Shaping an antibody against Cupriavidus FliT

A lysine near the N terminus of the target, the Cupriavidus flagellar biosynthesis protein FliT, meets the starting antibody Fv through both a salt bridge and a backbone hydrogen bond. The site around it is mostly helical and mixes charged and hydrophobic side chains. Every structure here is a computational prediction, and every outcome comes from scoring its interface rather than from measurement.

Target sequence: MLPQKKKIITCYEELLRLSSLMCEAARAGNWDTLCALQNGYVTQVSTLKSIDDVALLSAEERRYRYRMLETILSQDAAIRNLVTPKMQELGYLLNSSRRRQELHHTYGSPA

Starting antibody: VH: QVQLVQSGAEVKKPGSSVKVSCKASGGTSIITFIHWVRQAPGQGLEWIGRINPYNSYTNYNQKFKGRATITADKSTSTAYMELSSLRSEDTAVYYCARDGGGEKPYLEYWGQGTLVTVSS VL: QIQLTQSPSSLSASVGDRVTITCSASSSVDEVYWYQQKPGKAPKAWIYYTDKLESGVPSRFSGSGSGTDYTLTISSLQPEDFATYYCQQNSIFLSTFGGGTKVEIK

The predicted pose of the binder on its target:
Amino acid sequence: MLPQKKKIITCYEELLRLSSLMCEAARAGNWDTLCALQNGYVTQVSTLKSIDDVALLSAEERRYRYRMLETILSQDAAIRNLVTPKMQELGYLLNSSRRRQELHHTYGSPA
Amino acid sequence: QVQLVQSGAEVKKPGSSVKVSCKASGGTSIITFIHWVRQAPGQGLEWIGRINPYNSYTNYNQKFKGRATITADKSTSTAYMELSSLRSEDTAVYYCARDGGGEKPYLEYWGQGTLVTVSS
Amino acid sequence: QIQLTQSPSSLSASVGDRVTITCSASSSVDEVYWYQQKPGKAPKAWIYYTDKLESGVPSRFSGSGSGTDYTLTISSLQPEDFATYYCQQNSIFLSTFGGGTKVEIK
């Protein structure tokens, strides 16, 4: 269908689009949207790994690829920074609730 | 359904500039490249340039380098094309068009067109 | 820069005729795209990847070609097919349109 070099560039363009939308979803707290977008993102990464060949790209195409990759990685880091505190917060709340329940169980069952 | 809605017709004097807008509405925001294409009365389609709104990367037809500026505002899903130093031969309908992204790297969606008339 | 030359620039044909439009590139391209435009309207995507029909395009349309030579064929021309057809190449950094082929009723 498309030549391999055009498929490579298209995969980077799609990754850039997906990572940008994922970043927006994370900022808005739209976790269902983030998860749905991540499925598409993982698929594009898998495709890229199977076809990526920098030798097929011209110098200008390599610079374009690099600019996209730089942005994709920056957005990936931003997404992790937005997600990690939320997961830690949920974990903390769940652990606090479990500690209260454990104290009740320990105190109430001398067994 | 994605729709591209362009700003209204403009009448301009030679030497001035025009800035045409193109807003994506209905469905998803700007997905990938937004292209600008013009058509002079009775003439064919002429590609001006494109932008990737996710990194602001632009490419221009050599004919318009130095006169055309394409920008995008991802937060409002709007792309812009500004053409400076207008001449009578710049009289045309200006279209924005969006490629489909991914597996559809062609101009799948087109705006309604914006007539720009350059006359003294 | 790649130039696309469409032939003929215009043609007159009767309903039921077989119509062939050519698009020749100045150097090899990977695929072409075709657009239909009716007077006063924006172009519509019609054929993509050389030979694939866009949704809603009648099966009487077909595309073919490779390298520098591409064609759009209408097997049996219908009244609604009278329009101008443009070919396009869309490289990574540059898009080029052919000059168009106007199909008119005889």

H: and L: mark the antibody's heavy and light chains, and residues without a prefix belong to FliT. Numbering runs sequentially along each chain, not by an antibody scheme. Each candidate is built on and compared with the baseline, the best design so far.

Q: What does the swap H:Y54→Q do?

A: It is computed to be strongly unfavorable. The CDR-H2 tyrosine lies against L16, R17 and S20, and with glutamine the antibody cannot be placed reliably. A flexible amide probably covers this stretch of helix less well than a broad ring.

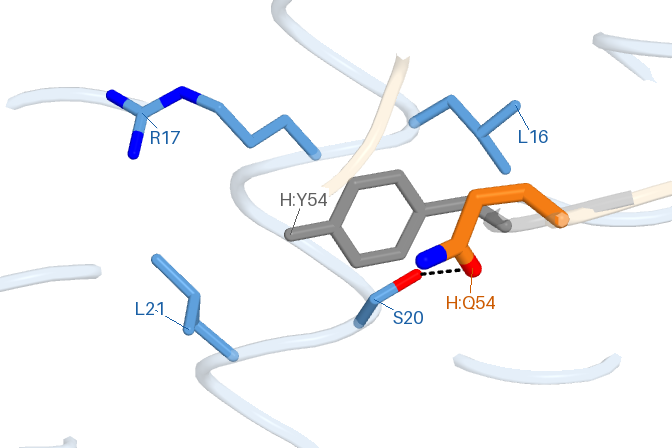
H:Y54→Q beside L16, R17, S20 and L21, with the old side chain gray, the new one orange and target residues blue. In every panel, a dashed line is a polar contact in that particular model; the description keeps to bonds found in a majority of the models.

Q: How do H:P105→L and L:Y33→F fare together?

A: This candidate is predicted to bind far more weakly, and its docking is uncertain. H:P105 in CDR-H3 only grazes L2, as L:Y33 in CDR-L1 does L2 and K6. Such faint contacts do not explain the loss, and neither swap can be singled out.

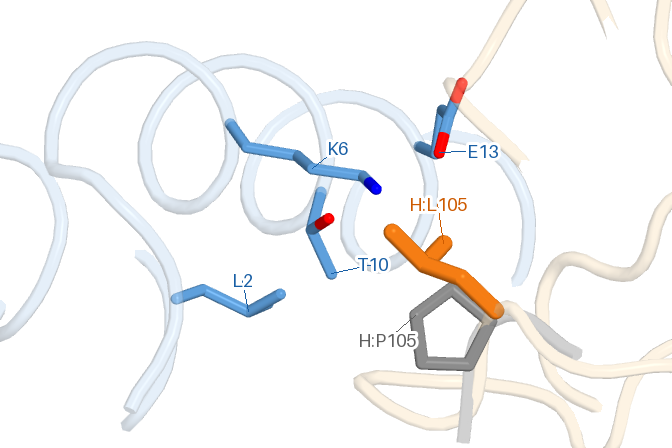
H:P105→L overlaid on the baseline pose, near L2, K6, T10 and E13.

Q: What about L:D30→F?

A: The calculation heavily disfavors it. The CDR-L1 aspartate rests against P3, while phenylalanine yields no dependable complex. A small acid may suit this lysine-rich end of FliT better than a bulky hydrophobic ring.

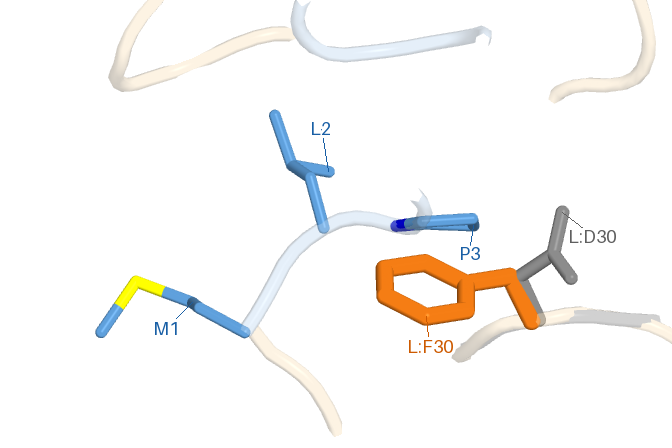
L:D30→F overlaid on the baseline pose, near M1, L2 and P3.

Q: What follows from L:Y33→L with L:I92→A?

A: The pair is expected to reduce affinity sharply, and no convincing arrangement emerges. L:I92 in CDR-L3 nestles among I9, E61 and Y64, so alanine could leave a gap. Losing the L:Y33 ring near L2 and K6 may also matter.

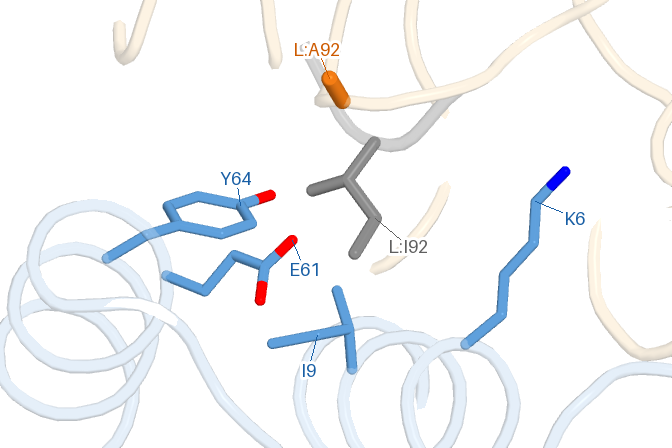
L:I92→A overlaid on the baseline pose, with K6, I9, E61 and Y64.

Q: And H:N52→A with H:Y54→L?

A: This candidate is far inferior by the score, with no trustworthy placement. In CDR-H2, H:N52 brushes E13, L16 and Y64, while H:Y54 covers L16, R17 and S20. Removing that ring is again a plausible cause, although the alanine's share is unknown.

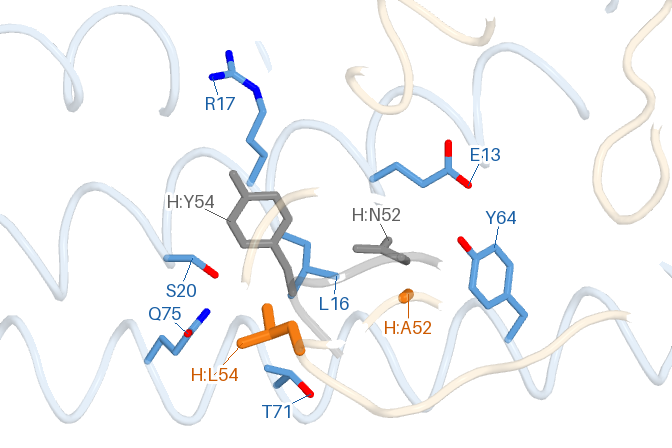
H:N52→A and H:Y54→L among target residues including E13, L16, R17, S20 and Y64.

Q: How does H:N55→F compare?

A: It is predicted to bind much more weakly. The CDR-H2 asparagine leans on L16, a seemingly reasonable partner for phenylalanine, yet the new complex cannot be modelled with confidence. The contacts offer no clear reason.

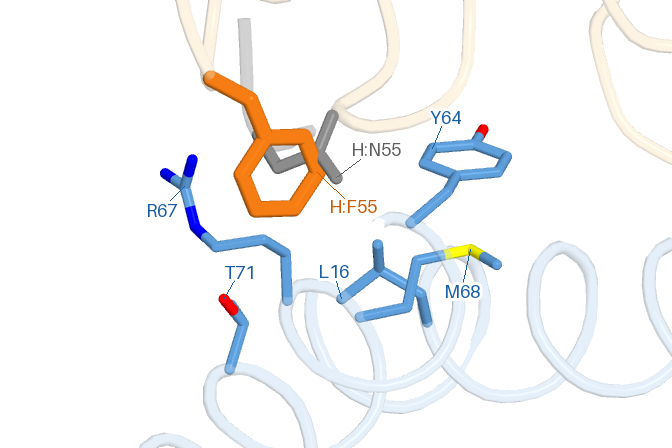
H:N55→F with L16, Y64, R67, M68 and T71.

Q: What is the effect of H:I31→D?

A: It is computed to be about neutral and is not kept. The CDR-H1 isoleucine has no consistent partner, and aspartate merely skims R17 despite their opposite charges. Elsewhere, L:I92 trades Y64 for K5 and K6.

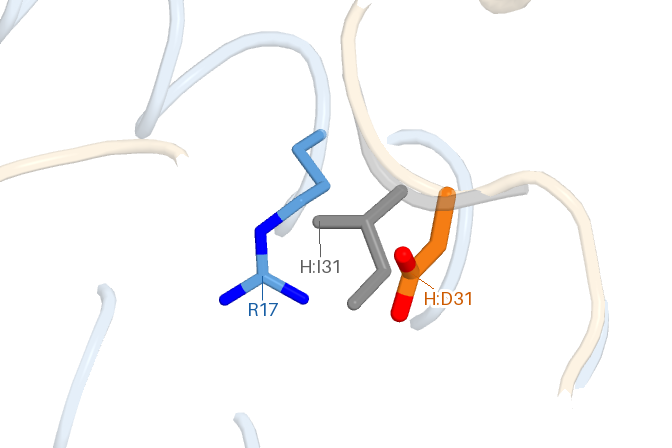
H:I31→D beside R17.

Q: What does L:N90→D bring?

A: Predicted affinity is essentially unchanged, so asparagine stays. Both residues at this CDR-L3 position make a backbone hydrogen bond with K6, and the added charge brings no new salt bridge.

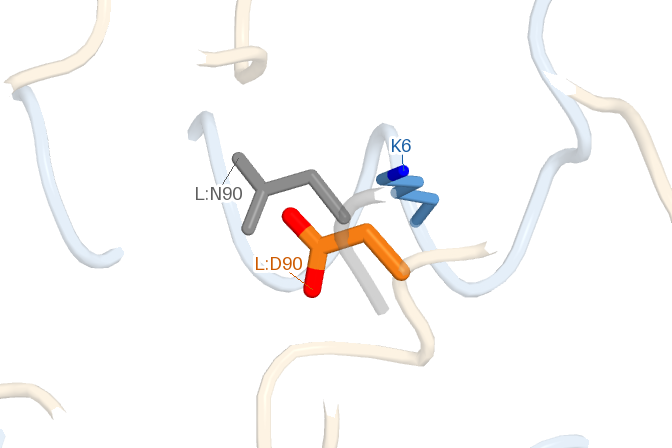
L:N90→D beside K6.

Q: How does L:F93→W fare?

A: It is strongly disfavored by the calculation, leaving the starting antibody as the baseline. The CDR-L3 phenylalanine sits against E60, E61 and Y64, whereas tryptophan gives no reliable fit. The larger ring may be too much for this surface.

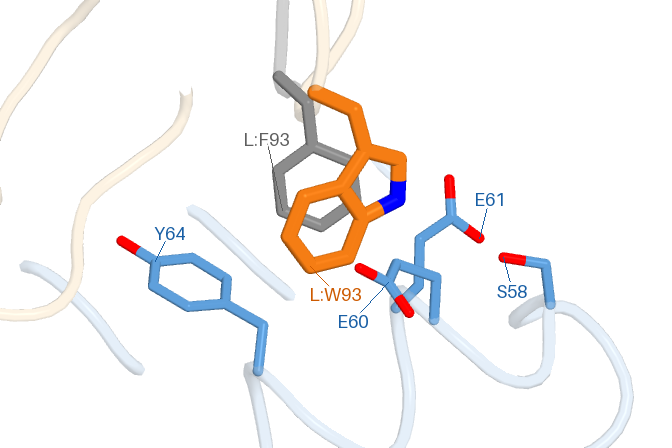
L:F93→W with S58, E60, E61 and Y64.

Q: What about H:I31→L?

A: This swap is computed to be favorable and enters the baseline. Neither isomer touches FliT consistently. L:I92 again moves from Y64 to K5 and K6, but it also does so with the neutral aspartate swap, so the contacts leave the gain unexplained.

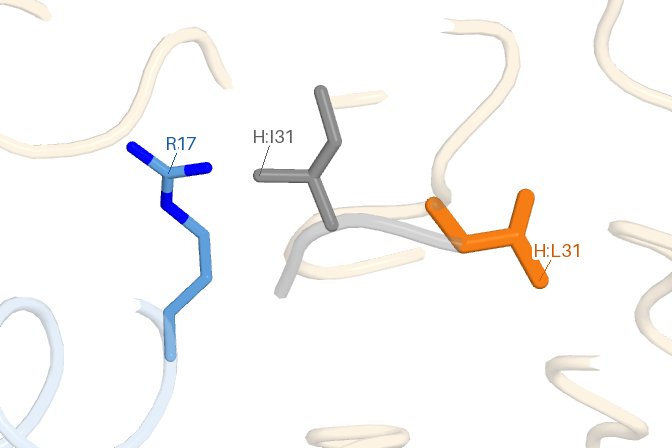
H:I31→L beside R17.

Q: What happens with H:T32→Y and H:E108→K?

A: Together they are expected to enhance affinity, and both carry forward. In CDR-H1, threonine scarcely reaches R17, while tyrosine lies against it, as aromatic rings often do with arginine. Position H:108 in CDR-H3 has no lasting target contact before or after. The tyrosine offers the more visible explanation, but neither swap is tested alone.

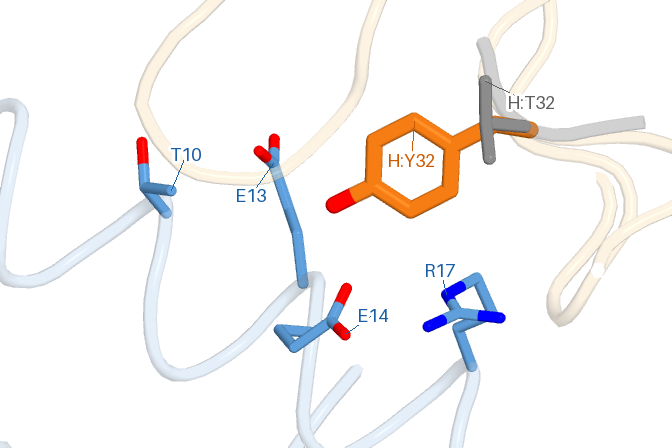
H:T32→Y with T10, E13, E14 and R17.

Q: How do H:N55→L and L:F93→R compare?

A: The pair is computed to be highly unfavorable and is dropped. Leucine extends the contact at L16 to Y64, R67, M68 and T71, but loses the backbone hydrogen bond that H:N55 now makes with R67. Arginine keeps Y64 while letting go of E60 and E61, despite their negative charges. H:R50 also gains a hydrogen bond to Y64. Losing the phenylalanine may outweigh these additions, though the swaps are not separated.

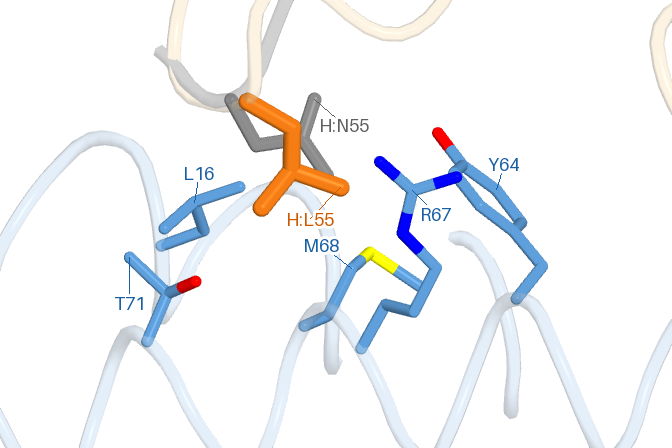
H:N55→L with L16, Y64, R67, M68 and T71.

Q: What does L:F93→N do alone?

A: It is inferior by the score, so phenylalanine remains. Asparagine holds E60 but not E61 or Y64, and the antibody shifts. H:F33 moves from E13 to Y64, H:N55 reaches T71, and L:D30 leaves P3 and switches its salt bridge from K6 to K5. The phenyl ring seems to help set the antibody's position.

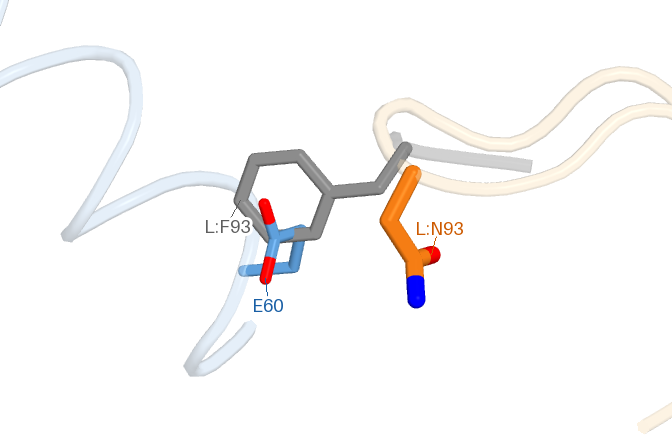
L:F93→N beside E60, with the baseline antibody overlaid on the new pose.

Q: And H:G102→D?

A: The candidate is predicted to bind more weakly and is set aside. The CDR-H3 glycine lightly meets T10, while aspartate finds no stable partner. So small a contact explains little, and the loop may simply need glycine's flexibility.

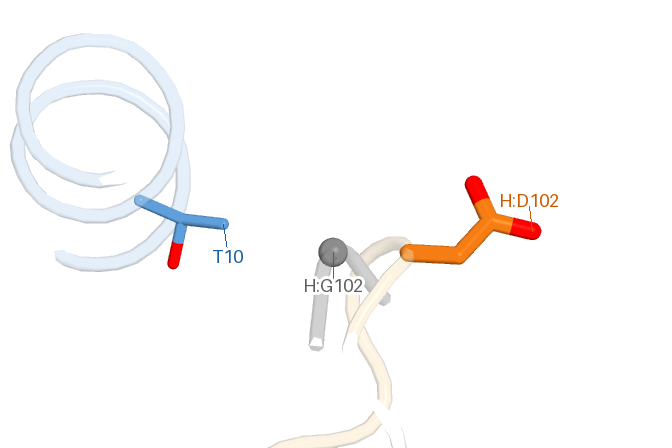
H:G102→D near T10.

Q: What does H:N55→F do on the current baseline?

A: It is roughly level by the score and is not adopted. Phenylalanine spreads over L16, Y64, R67, M68 and T71 but gives up the backbone hydrogen bond with R67, perhaps an even trade. The same swap is strongly disfavored on the starting antibody, so its effect appears to depend on the surrounding sequence.

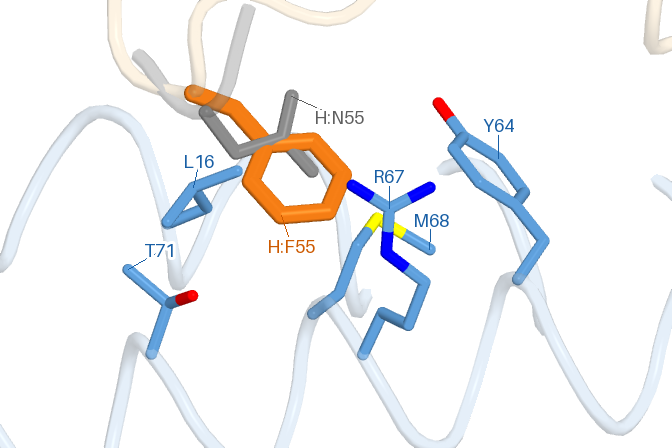
H:N55→F among L16, Y64, R67, M68 and T71.

Q: What is the effect of H:N52→W?

A: The calculation favors it, and it joins the baseline. Where asparagine only brushes E13, L16 and Y64, tryptophan settles against E13 and L16, probably filling space the smaller residue leaves open. Its neighbors adjust. H:L31 now lies against R17 and L21 and forms a backbone hydrogen bond with R17, while H:F33 releases E13 and H:Y54 releases L16 and R17.

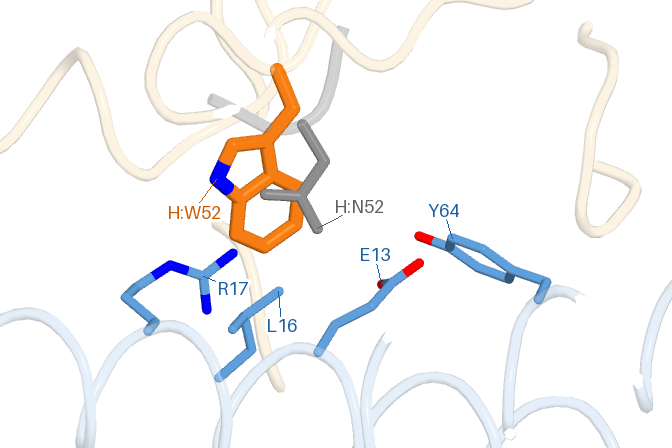
H:N52→W with E13, L16, R17 and Y64.

The best design overall carries H:I31→L, H:T32→Y, H:N52→W and H:E108→K. It is predicted to bind far more tightly than the starting antibody, and its interface is modelled with confidence.

Final antibody: VH: QVQLVQSGAEVKKPGSSVKVSCKASGGTSILYFIHWVRQAPGQGLEWIGRIWPYNSYTNYNQKFKGRATITADKSTSTAYMELSSLRSEDTAVYYCARDGGGEKPYLKYWGQGTLVTVSS VL: QIQLTQSPSSLSASVGDRVTITCSASSSVDEVYWYQQKPGKAPKAWIYYTDKLESGVPSRFSGSGSGTDYTLTISSLQPEDFATYYCQQNSIFLSTFGGGTKVEIK

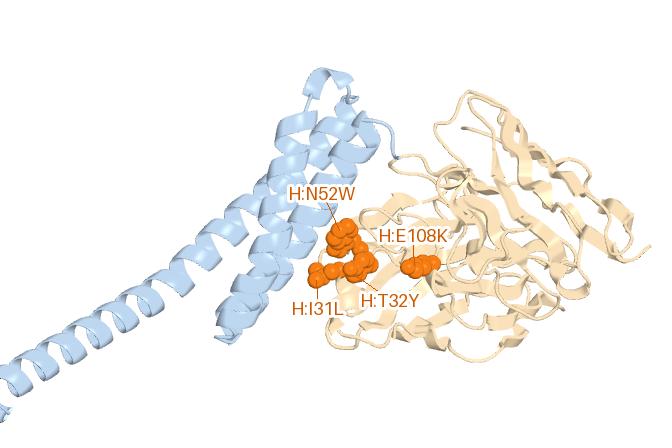
The final complex, with FliT pale blue, the antibody pale orange and side chains that differ from the start as orange spheres.

Against FliT, the predictions favor large aromatic and hydrophobic side chains along the helix from E13 to L21. H:W52 covers E13 and L16, H:Y32 and H:L31 meet R17, and H:Y54 rests on S20 while hydrogen bonding to Q75. At the target's N terminus, the favored design holds K6 with the acids L:D30 and L:E31 and a backbone hydrogen bond involving L:N90, while L:Y49 covers L2. The aliphatic L:I92 spans K5, K6, I9 and E61. L:F93 lies on E60, E61 and Y64, with the ring of H:Y57 also against Y64.

The predictions argue against replacing H:Y54, putting a bulky ring at L:30 or an acid at H:102, and exchanging L:F93 for a larger or polar residue. Swaps at L:Y33, L:I92 and H:P105 deserve caution, although they are disfavored only in pairs. Extra hydrophobic contact at H:55 brings no computed gain in any candidate, so touching more of the target is not enough by itself.